# Substitutions in a nanobody designed against an RNA methyltransferase

The target was an RNA methyltransferase from Pseudomonadota, possibly a single domain of it.

Target sequence: MCLGIPVQVLECGAHFARCVGRNGEVRIDLSLVGAQPVGSWLLCFLDAAREVIDAERAASINAALNALAAVQSGETDLSAFFADLDREPQLPEFLRTQTS

Starting nanobody, numbered sequentially along the chain: QVQLQESGGGLVQAGGSLRLSCAASGSNLYFWKFGWYRQAPGKLRELVAAIDFNGKTDYADSVKGRFTISRDNAKNTVYLQMNSLKAEDTAVYYCNARLDLSKGTYNYWGQGTQVTVSS

The predicted pose of the binder on its target:
Amino acid sequence: MCLGIPVQVLECGAHFARCVGRNGEVRIDLSLVGAQPVGSWLLCFLDAAREVIDAERAASINAALNALAAVQSGETDLSAFFADLDREPQLPEFLRTQTS
Amino acid sequence: QVQLQESGGGLVQAGGSLRLSCAASGSNLYFWKFGWYRQAPGKLRELVAAIDFNGKTDYADSVKGRFTISRDNAKNTVYLQMNSLKAEDTAVYYCNARLDLSKGTYNYWGQGTQVTVSS
Repeated sequence: MCLGIPVQVLECGAHFARCVGRNGEVRIDLSLVGAQPVGSWLLCFLDAAREVIDAERAASINAALNALAAVQSGETDLSAFFADLDREPQLPEFLRTQTS
Repeated sequence: QVQLQESGGGLVQAGGSLRLSCAASGSNLYFWKFGWYRQAPGKLRELVAAIDFNGKTDYADSVKGRFTISRDNAKNTVYLQMNSLKAEDTAVYYCNARLDLSKGTYNYWGQGTQVTVSS
């Protein structure tokens, strides 16, 4: 499973955009999605934009990435973190299956 | 296109409390660092409090323990809770949104909101 990250466009050229993400500035290949307005959210994998996403989806994915980082660091305060999401602990959103 | 709008300022008695709000519009500033600055007449603008997207905070020594900065990413809004206000806290308070990059810094500023602390 490929892990996509949300980034936001700061400047856009014909083939690449300067974006900001959770690890700072990143240059994003636009081959798959084309040029995008400043302020656009992109879901990126290996420094290439795979799709344009809205701010709400970007926020959900970023929250899931924050939760994953906490688990990988061995955080002992995971119950406090998951209390902000729901009553029961759950995996980061991008690792959960959408099922009825 | 991005605008920052402060609110919540006003006149308050010493020892009182105010809560300032700064709503960002025009774009989502998720990865940006927000800050509150203040400027009293005849003085330079100074940092009061800052918060990054991870929730890490920084405070001026003069306000530690009395002021609390927080942010609500869903509302694209940052807050400053000001308790135990003193006459020296009287100033125009400015919201700032900042993004530091390797090749420069982006800044947006609000118009400011007046806080006046009377004794």

All structures and effects on binding described here were computed, and none was measured.

1. The first mutant carried L99Y in CDR3, where the leucine had packed against the target's strand residues L10 and V20. Predicted affinity fell, and the starting sequence remained the working design. The mutant could not be placed reliably on the target, perhaps because tyrosine was too bulky for this small hydrophobic patch.

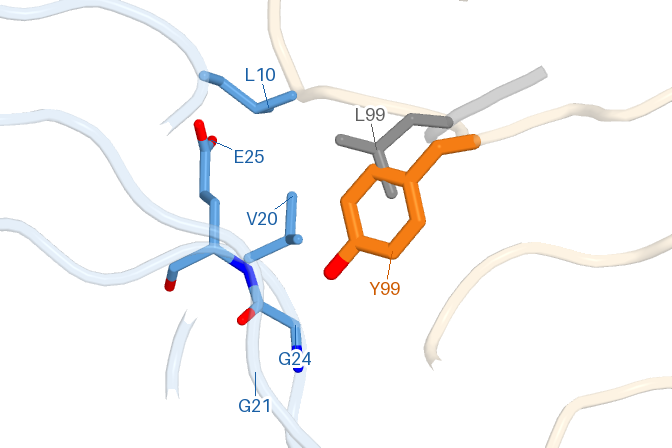
L99Y near target L10, V20 and E25, with the old side chain in gray, the new one in orange and target residues in blue. Dashes in these pictures mark polar contacts in a single prediction; only those that persist from model to model count as bonds in the text.

2. S27R/G104D replaced a CDR1 serine that had hydrogen-bonded to target Q8 and a CDR3 glycine with no stable contact. The pair was computed to be favorable and became the working design. D104 formed a salt bridge with target R18, while R27 only grazed target L10 and the binder's N28 lost its backbone hydrogen bond to Q8. The charge pair was the likeliest source of the gain, although neither substitution was tested alone.

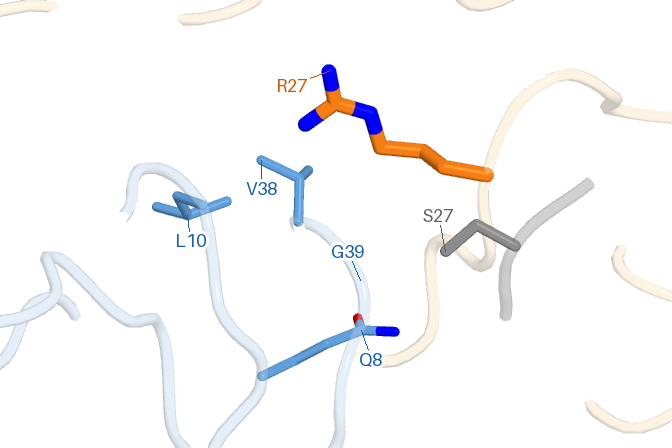
S27R with target Q8, L10, V38 and G39.

3. Y30F removed the hydroxyl from a CDR1 tyrosine that lay against target W41 and the helix residue N62. This mutant was predicted to bind worse and was set aside. Its binding mode was uncertain, and the earlier contacts did not explain the cost of so small a change.

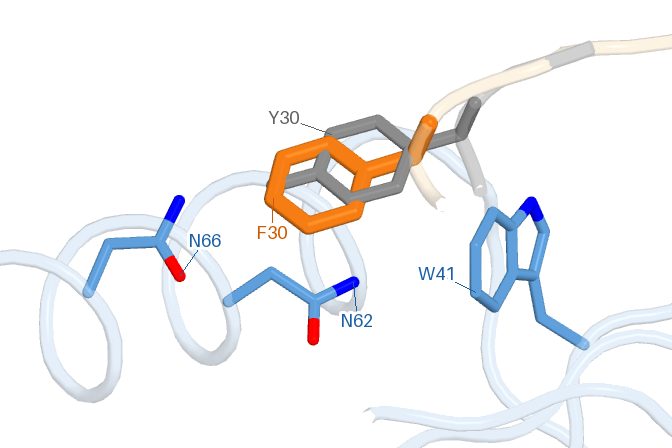
Y30F with target W41, N62 and N66.

4. L101F/D104Y/Y106S altered CDR3, where L101 had rested on target E25, D104 had paired with R18, and Y106 had packed on L10 and hydrogen-bonded to E11. Predicted affinity decreased sharply, and the substitutions were dropped. No dependable complex emerged. Removing the acid opposite R18 may have contributed, but its effect could not be separated from the others.

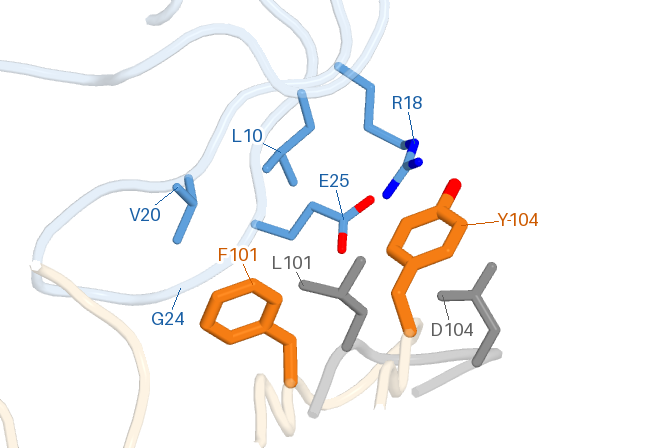
L101F and D104Y with target L10, R18, V20 and E25.

5. Y30R put arginine in place of the ring that packed on target W41 and N62. The substitution was computed to be strongly unfavorable and was not kept. The mutant had no well-defined position on the target, and a flexible, charged side chain was presumably a poor replacement for an aromatic face beside tryptophan.

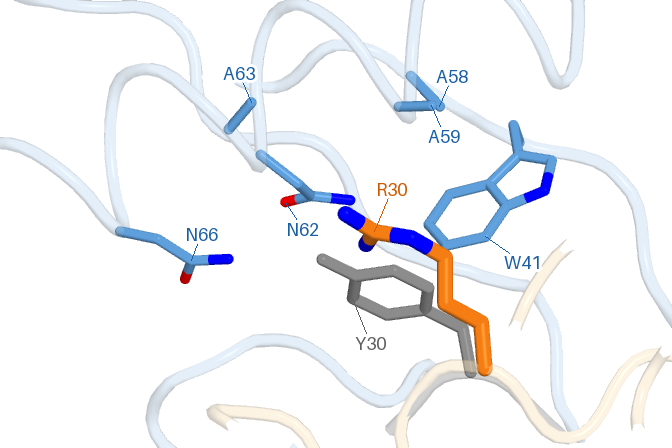
Y30R, laid onto the earlier design's pose, with target W41, N62 and N66.

6. D104E lengthened the acidic side chain that paired with target R18. Predicted affinity was essentially unchanged, so the working design kept aspartate. Glutamate preserved the salt bridge but sat near the like-charged target E11, and the binder's N28 regained its backbone bond to Q8. The negative charge appeared to matter more than its exact reach.

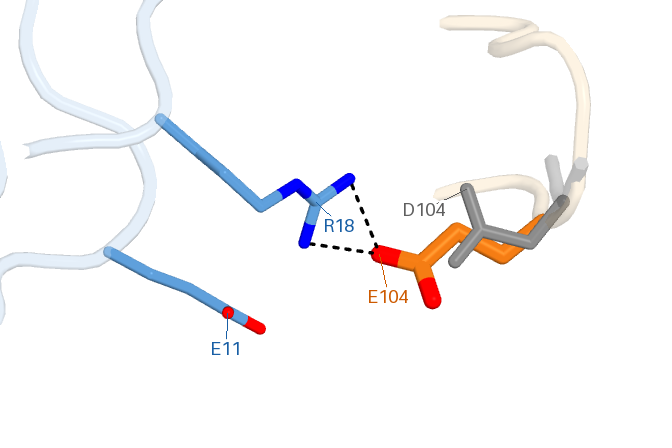
D104E with target E11 and R18.

7. In N28L/L101H/S102H, the replaced CDR1 asparagine had lightly touched target Q8 and W41, while in CDR3 the leucine had packed on E25 and the serine had hydrogen-bonded to it. The mutant was predicted to bind much worse and was discarded. It could not be positioned with confidence. Adjacent histidines may have crowded the surface around E25, though N28L could equally have been responsible.

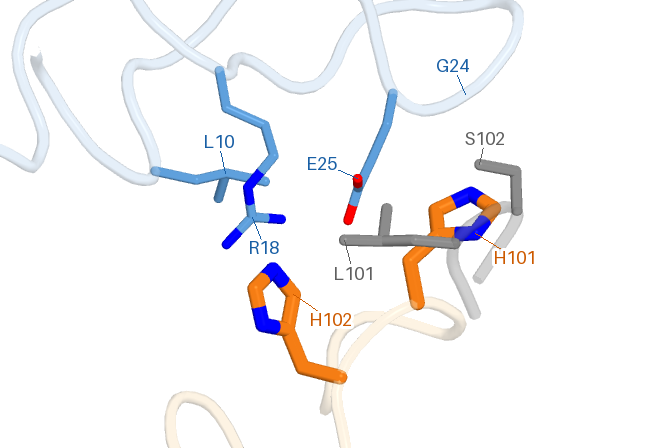
L101H and S102H with target L10, R18, G24 and E25.

8. F34R/D100T changed residues in CDR1 and CDR3 that had no persistent contact with the target. Predicted affinity rose, and both substitutions entered the working design. Neither new side chain engaged the target. Elsewhere, the binder's N28 recovered its backbone bond to Q8, and D104 came near the like charge of target E11. These shifts did not clearly explain the gain, which may have arisen indirectly through loop conformation.

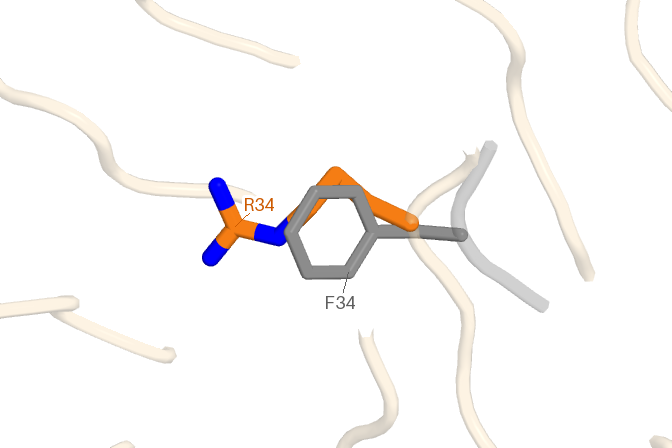
F34R, with no target residue close enough to be drawn.

9. R27T shortened a CDR1 residue that had brushed target Q8, L10, V38 and G39. The substitution was computed to be about neutral, and arginine stayed. Threonine hydrogen-bonded to Q8, as the original serine had, suggesting that this position needed a polar group more than a positive charge.

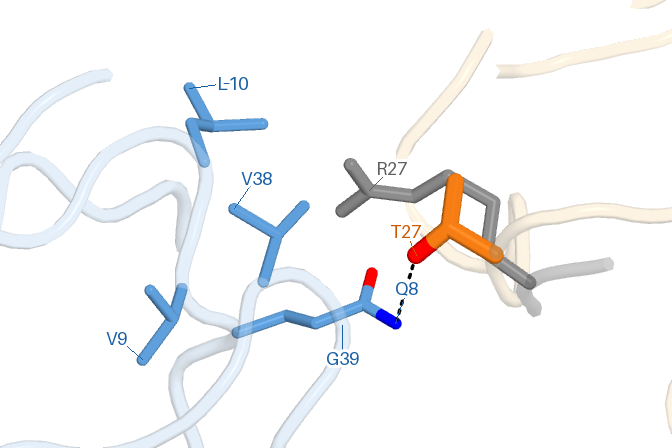
R27T with target Q8, V9, L10, V38 and G39.

10. L99F/L101K replaced the CDR3 leucines that lay on target L10 and, in the case of L99, also on V20. Predicted affinity fell steeply, and both leucines were retained. The mutant yielded no trustworthy structure of the complex. As with L99Y, a ring at position 99 may have fitted poorly, and lysine would also have brought a charge close to the hydrophobic L10.

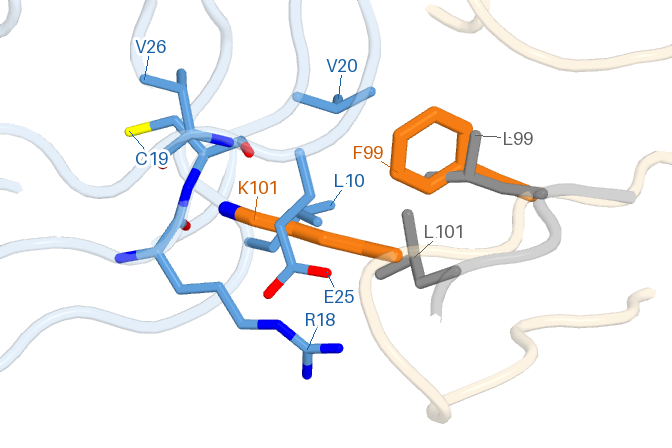
L99F and L101K, laid onto the earlier design's pose, with target L10, R18, V20 and E25.

11. N54A trimmed a CDR2 asparagine that had no lasting contact with the target. This mutant was predicted to bind better and became the working design. Alanine made slight contact with N66 on the target helix. In CDR3, S102 lost its hydrogen bond to target E25, and D104 was no longer close to E11. A smaller side chain may have let CDR2 settle against the helix, but the contacts offered only weak support for this.

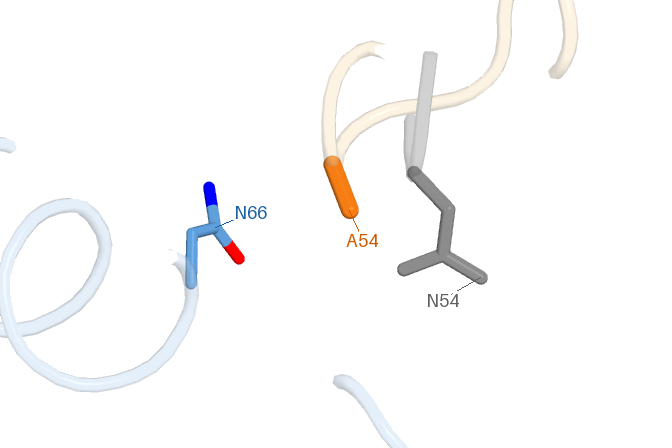
N54A with target N66.

12. N28Q/Y30R/L99Y spanned CDR1 and CDR3. N28 had skimmed target Q8 and W41, Y30 had packed on W41 and N62 and hydrogen-bonded to N66, and L99 had covered L10 and V20. The combination was computed to be highly unfavorable and was rejected. Its placement was unresolved. Y30R and L99Y had each lowered predicted affinity alone, so little could be inferred about N28Q.

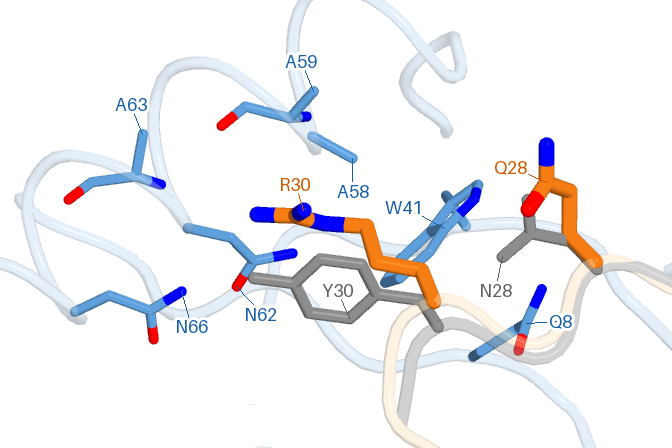
Y30R and N28Q, laid onto the earlier design's pose, with target Q8, W41, N62 and N66.

13. L101G/D104L/Y106A removed the CDR3 side chains that had packed on target E25, bridged to R18 and hydrogen-bonded to E11, respectively; D104 had also lain near the like charge of E25. Predicted affinity decreased greatly, leaving the working design as it was. L104 packed on target L10, but G101 and A106 made no stable contact. The new hydrophobic contact apparently did not make up for the combined losses.

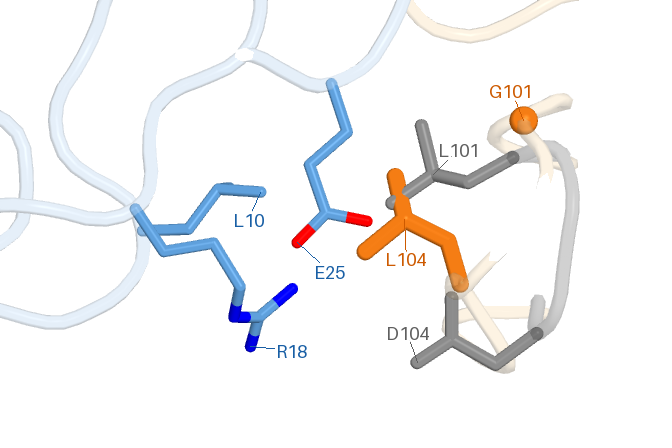
D104L and L101G with target L10, R18 and E25.

14. R27P/N28L changed neighboring CDR1 residues. R27 had hydrogen-bonded to target Q8 and the backbone of V9, and N28 had lightly touched Q8 and W41. The mutant was predicted to bind far worse and was not carried forward. No reliable arrangement was found. Proline cannot donate hydrogen bonds and restricts the backbone, which may have disturbed the loop beside the target strand, although N28L again confounded the interpretation.

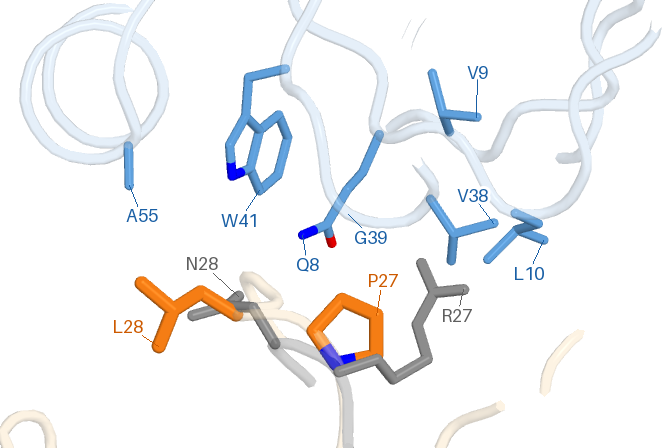
R27P and N28L with target Q8, V9, L10 and W41.

15. Y30F/Y106I/N107D combined a CDR1 substitution with two in CDR3. Y30 had packed on target W41 and N62 and hydrogen-bonded to N66, Y106 had hydrogen-bonded to E11, and N107 had made no stable contact. Predicted affinity increased, and all three substitutions joined the working design. F30 kept the packing without the hydrogen bond, I106 grazed target L10, and D107 stayed clear of the target, while the binder's N28 now packed on W41. Both tyrosine hydrogen bonds were thus dispensable here. Since Y30F alone had been computed to be unfavorable earlier, its effect probably depended on the surrounding sequence, and no single substitution could be credited.

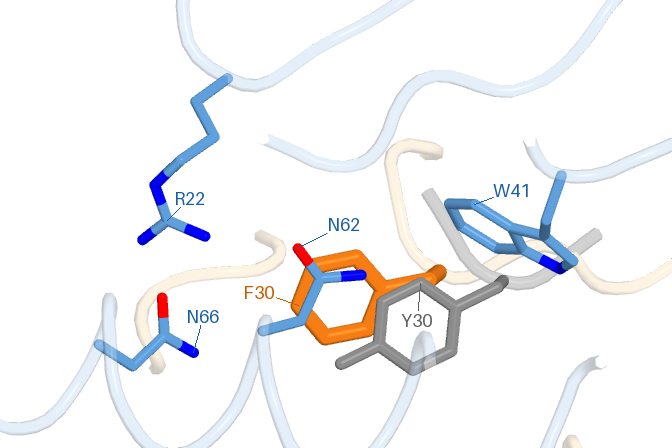
Y30F with target R22, W41, N62 and N66.

16. R27S/F53Y/D104G restored two starting residues and added a hydroxyl in CDR2. R27 had bonded to target Q8 and V9, F53 had packed on the loop residue R22 with its backbone bonded to N66, and D104 had paired with R18 near E25. The set was computed to be very unfavorable and was not adopted. The complex was poorly defined. Reversing the pair gained in the second mutant could account for this, with or without a cost from F53Y.

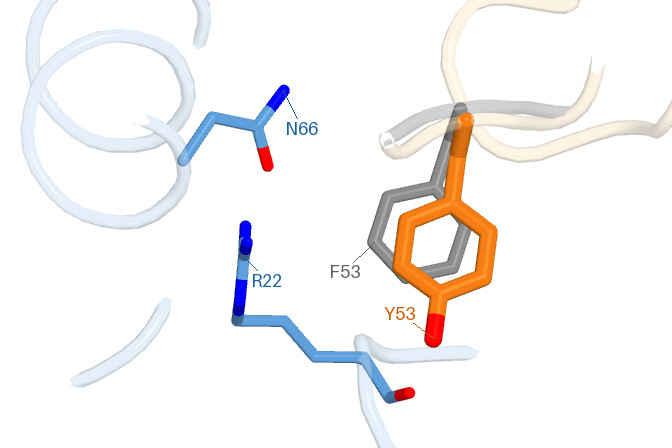
F53Y, laid onto the earlier design's pose, with target R22 and N66.

17. F53Y/L101G altered the CDR2 ring lying on target R22 and removed a CDR3 leucine that only skirted L10, R18 and E25. Predicted affinity fell markedly, so neither substitution was kept. The mutant's position could not be established. The hydroxyl may have been hard to accommodate, or glycine may have loosened CDR3; both substitutions had also appeared in other mutants with large predicted losses.

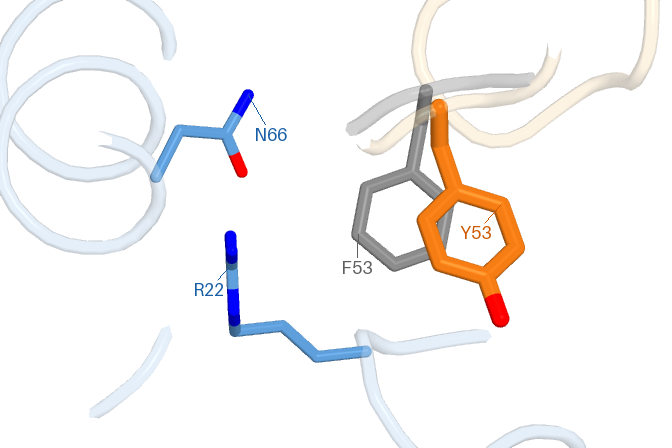
F53Y, laid onto the earlier design's pose, with target R22 and N66.

18. F53D/D104G replaced the ring against target R22 with an acid and removed the partner of target R18. This mutant was predicted to bind much worse, and the working design stood. No credible binding mode was obtained. Aspartate might in principle have paired with R22, but it apparently could not compensate for losing both the aromatic packing and the existing salt bridge.

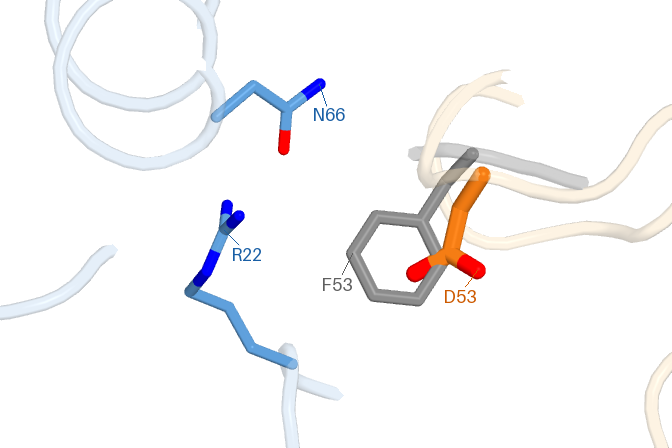
F53D, laid onto the earlier design's pose, with target R22 and N66.

The best design overall was the fifteenth mutant, which carried S27R/Y30F/F34R/N54A/D100T/G104D/Y106I/N107D. It was predicted to bind far better than the starting nanobody, with moderate confidence in the modelled interface.

Final sequence: QVQLQESGGGLVQAGGSLRLSCAASGRNLFFWKRGWYRQAPGKLRELVAAIDFAGKTDYADSVKGRFTISRDNAKNTVYLQMNSLKAEDTAVYYCNARLTLSKDTIDYWGQGTQVTVSS

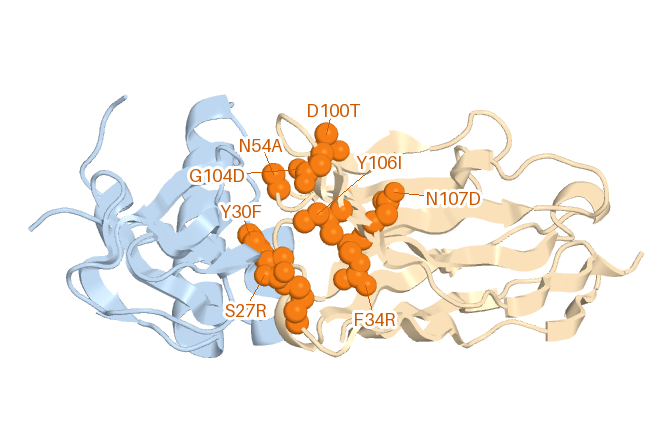
The final complex, with the target in pale blue, the binder in pale orange and side chains that differ from the start as orange spheres.

For this target, the predictions favored a hydrophobic center bordered by polar contacts. The center comprised an aromatic residue at binder position 30 against target W41 and N62, leucine at 99 on L10 and V20, and phenylalanine at 53 on R22. The binder's F31 also covered target V20, G21, R22 and W41, but was never varied. At the edges, the predictions favored a hydrogen-bonding side chain at 27 and asparagine at 28 beside target Q8, and an acid of either length at 104 opposite R18. Alanine was preferred to asparagine at 54, near the target helix. The changes to avoid, on the same computed evidence, were arginine at 30 and an aromatic ring at 99. Every mutant that replaced N28, F53 or L101, or removed the acid at 104, also had much lower predicted affinity, although these changes were only ever tested in combinations.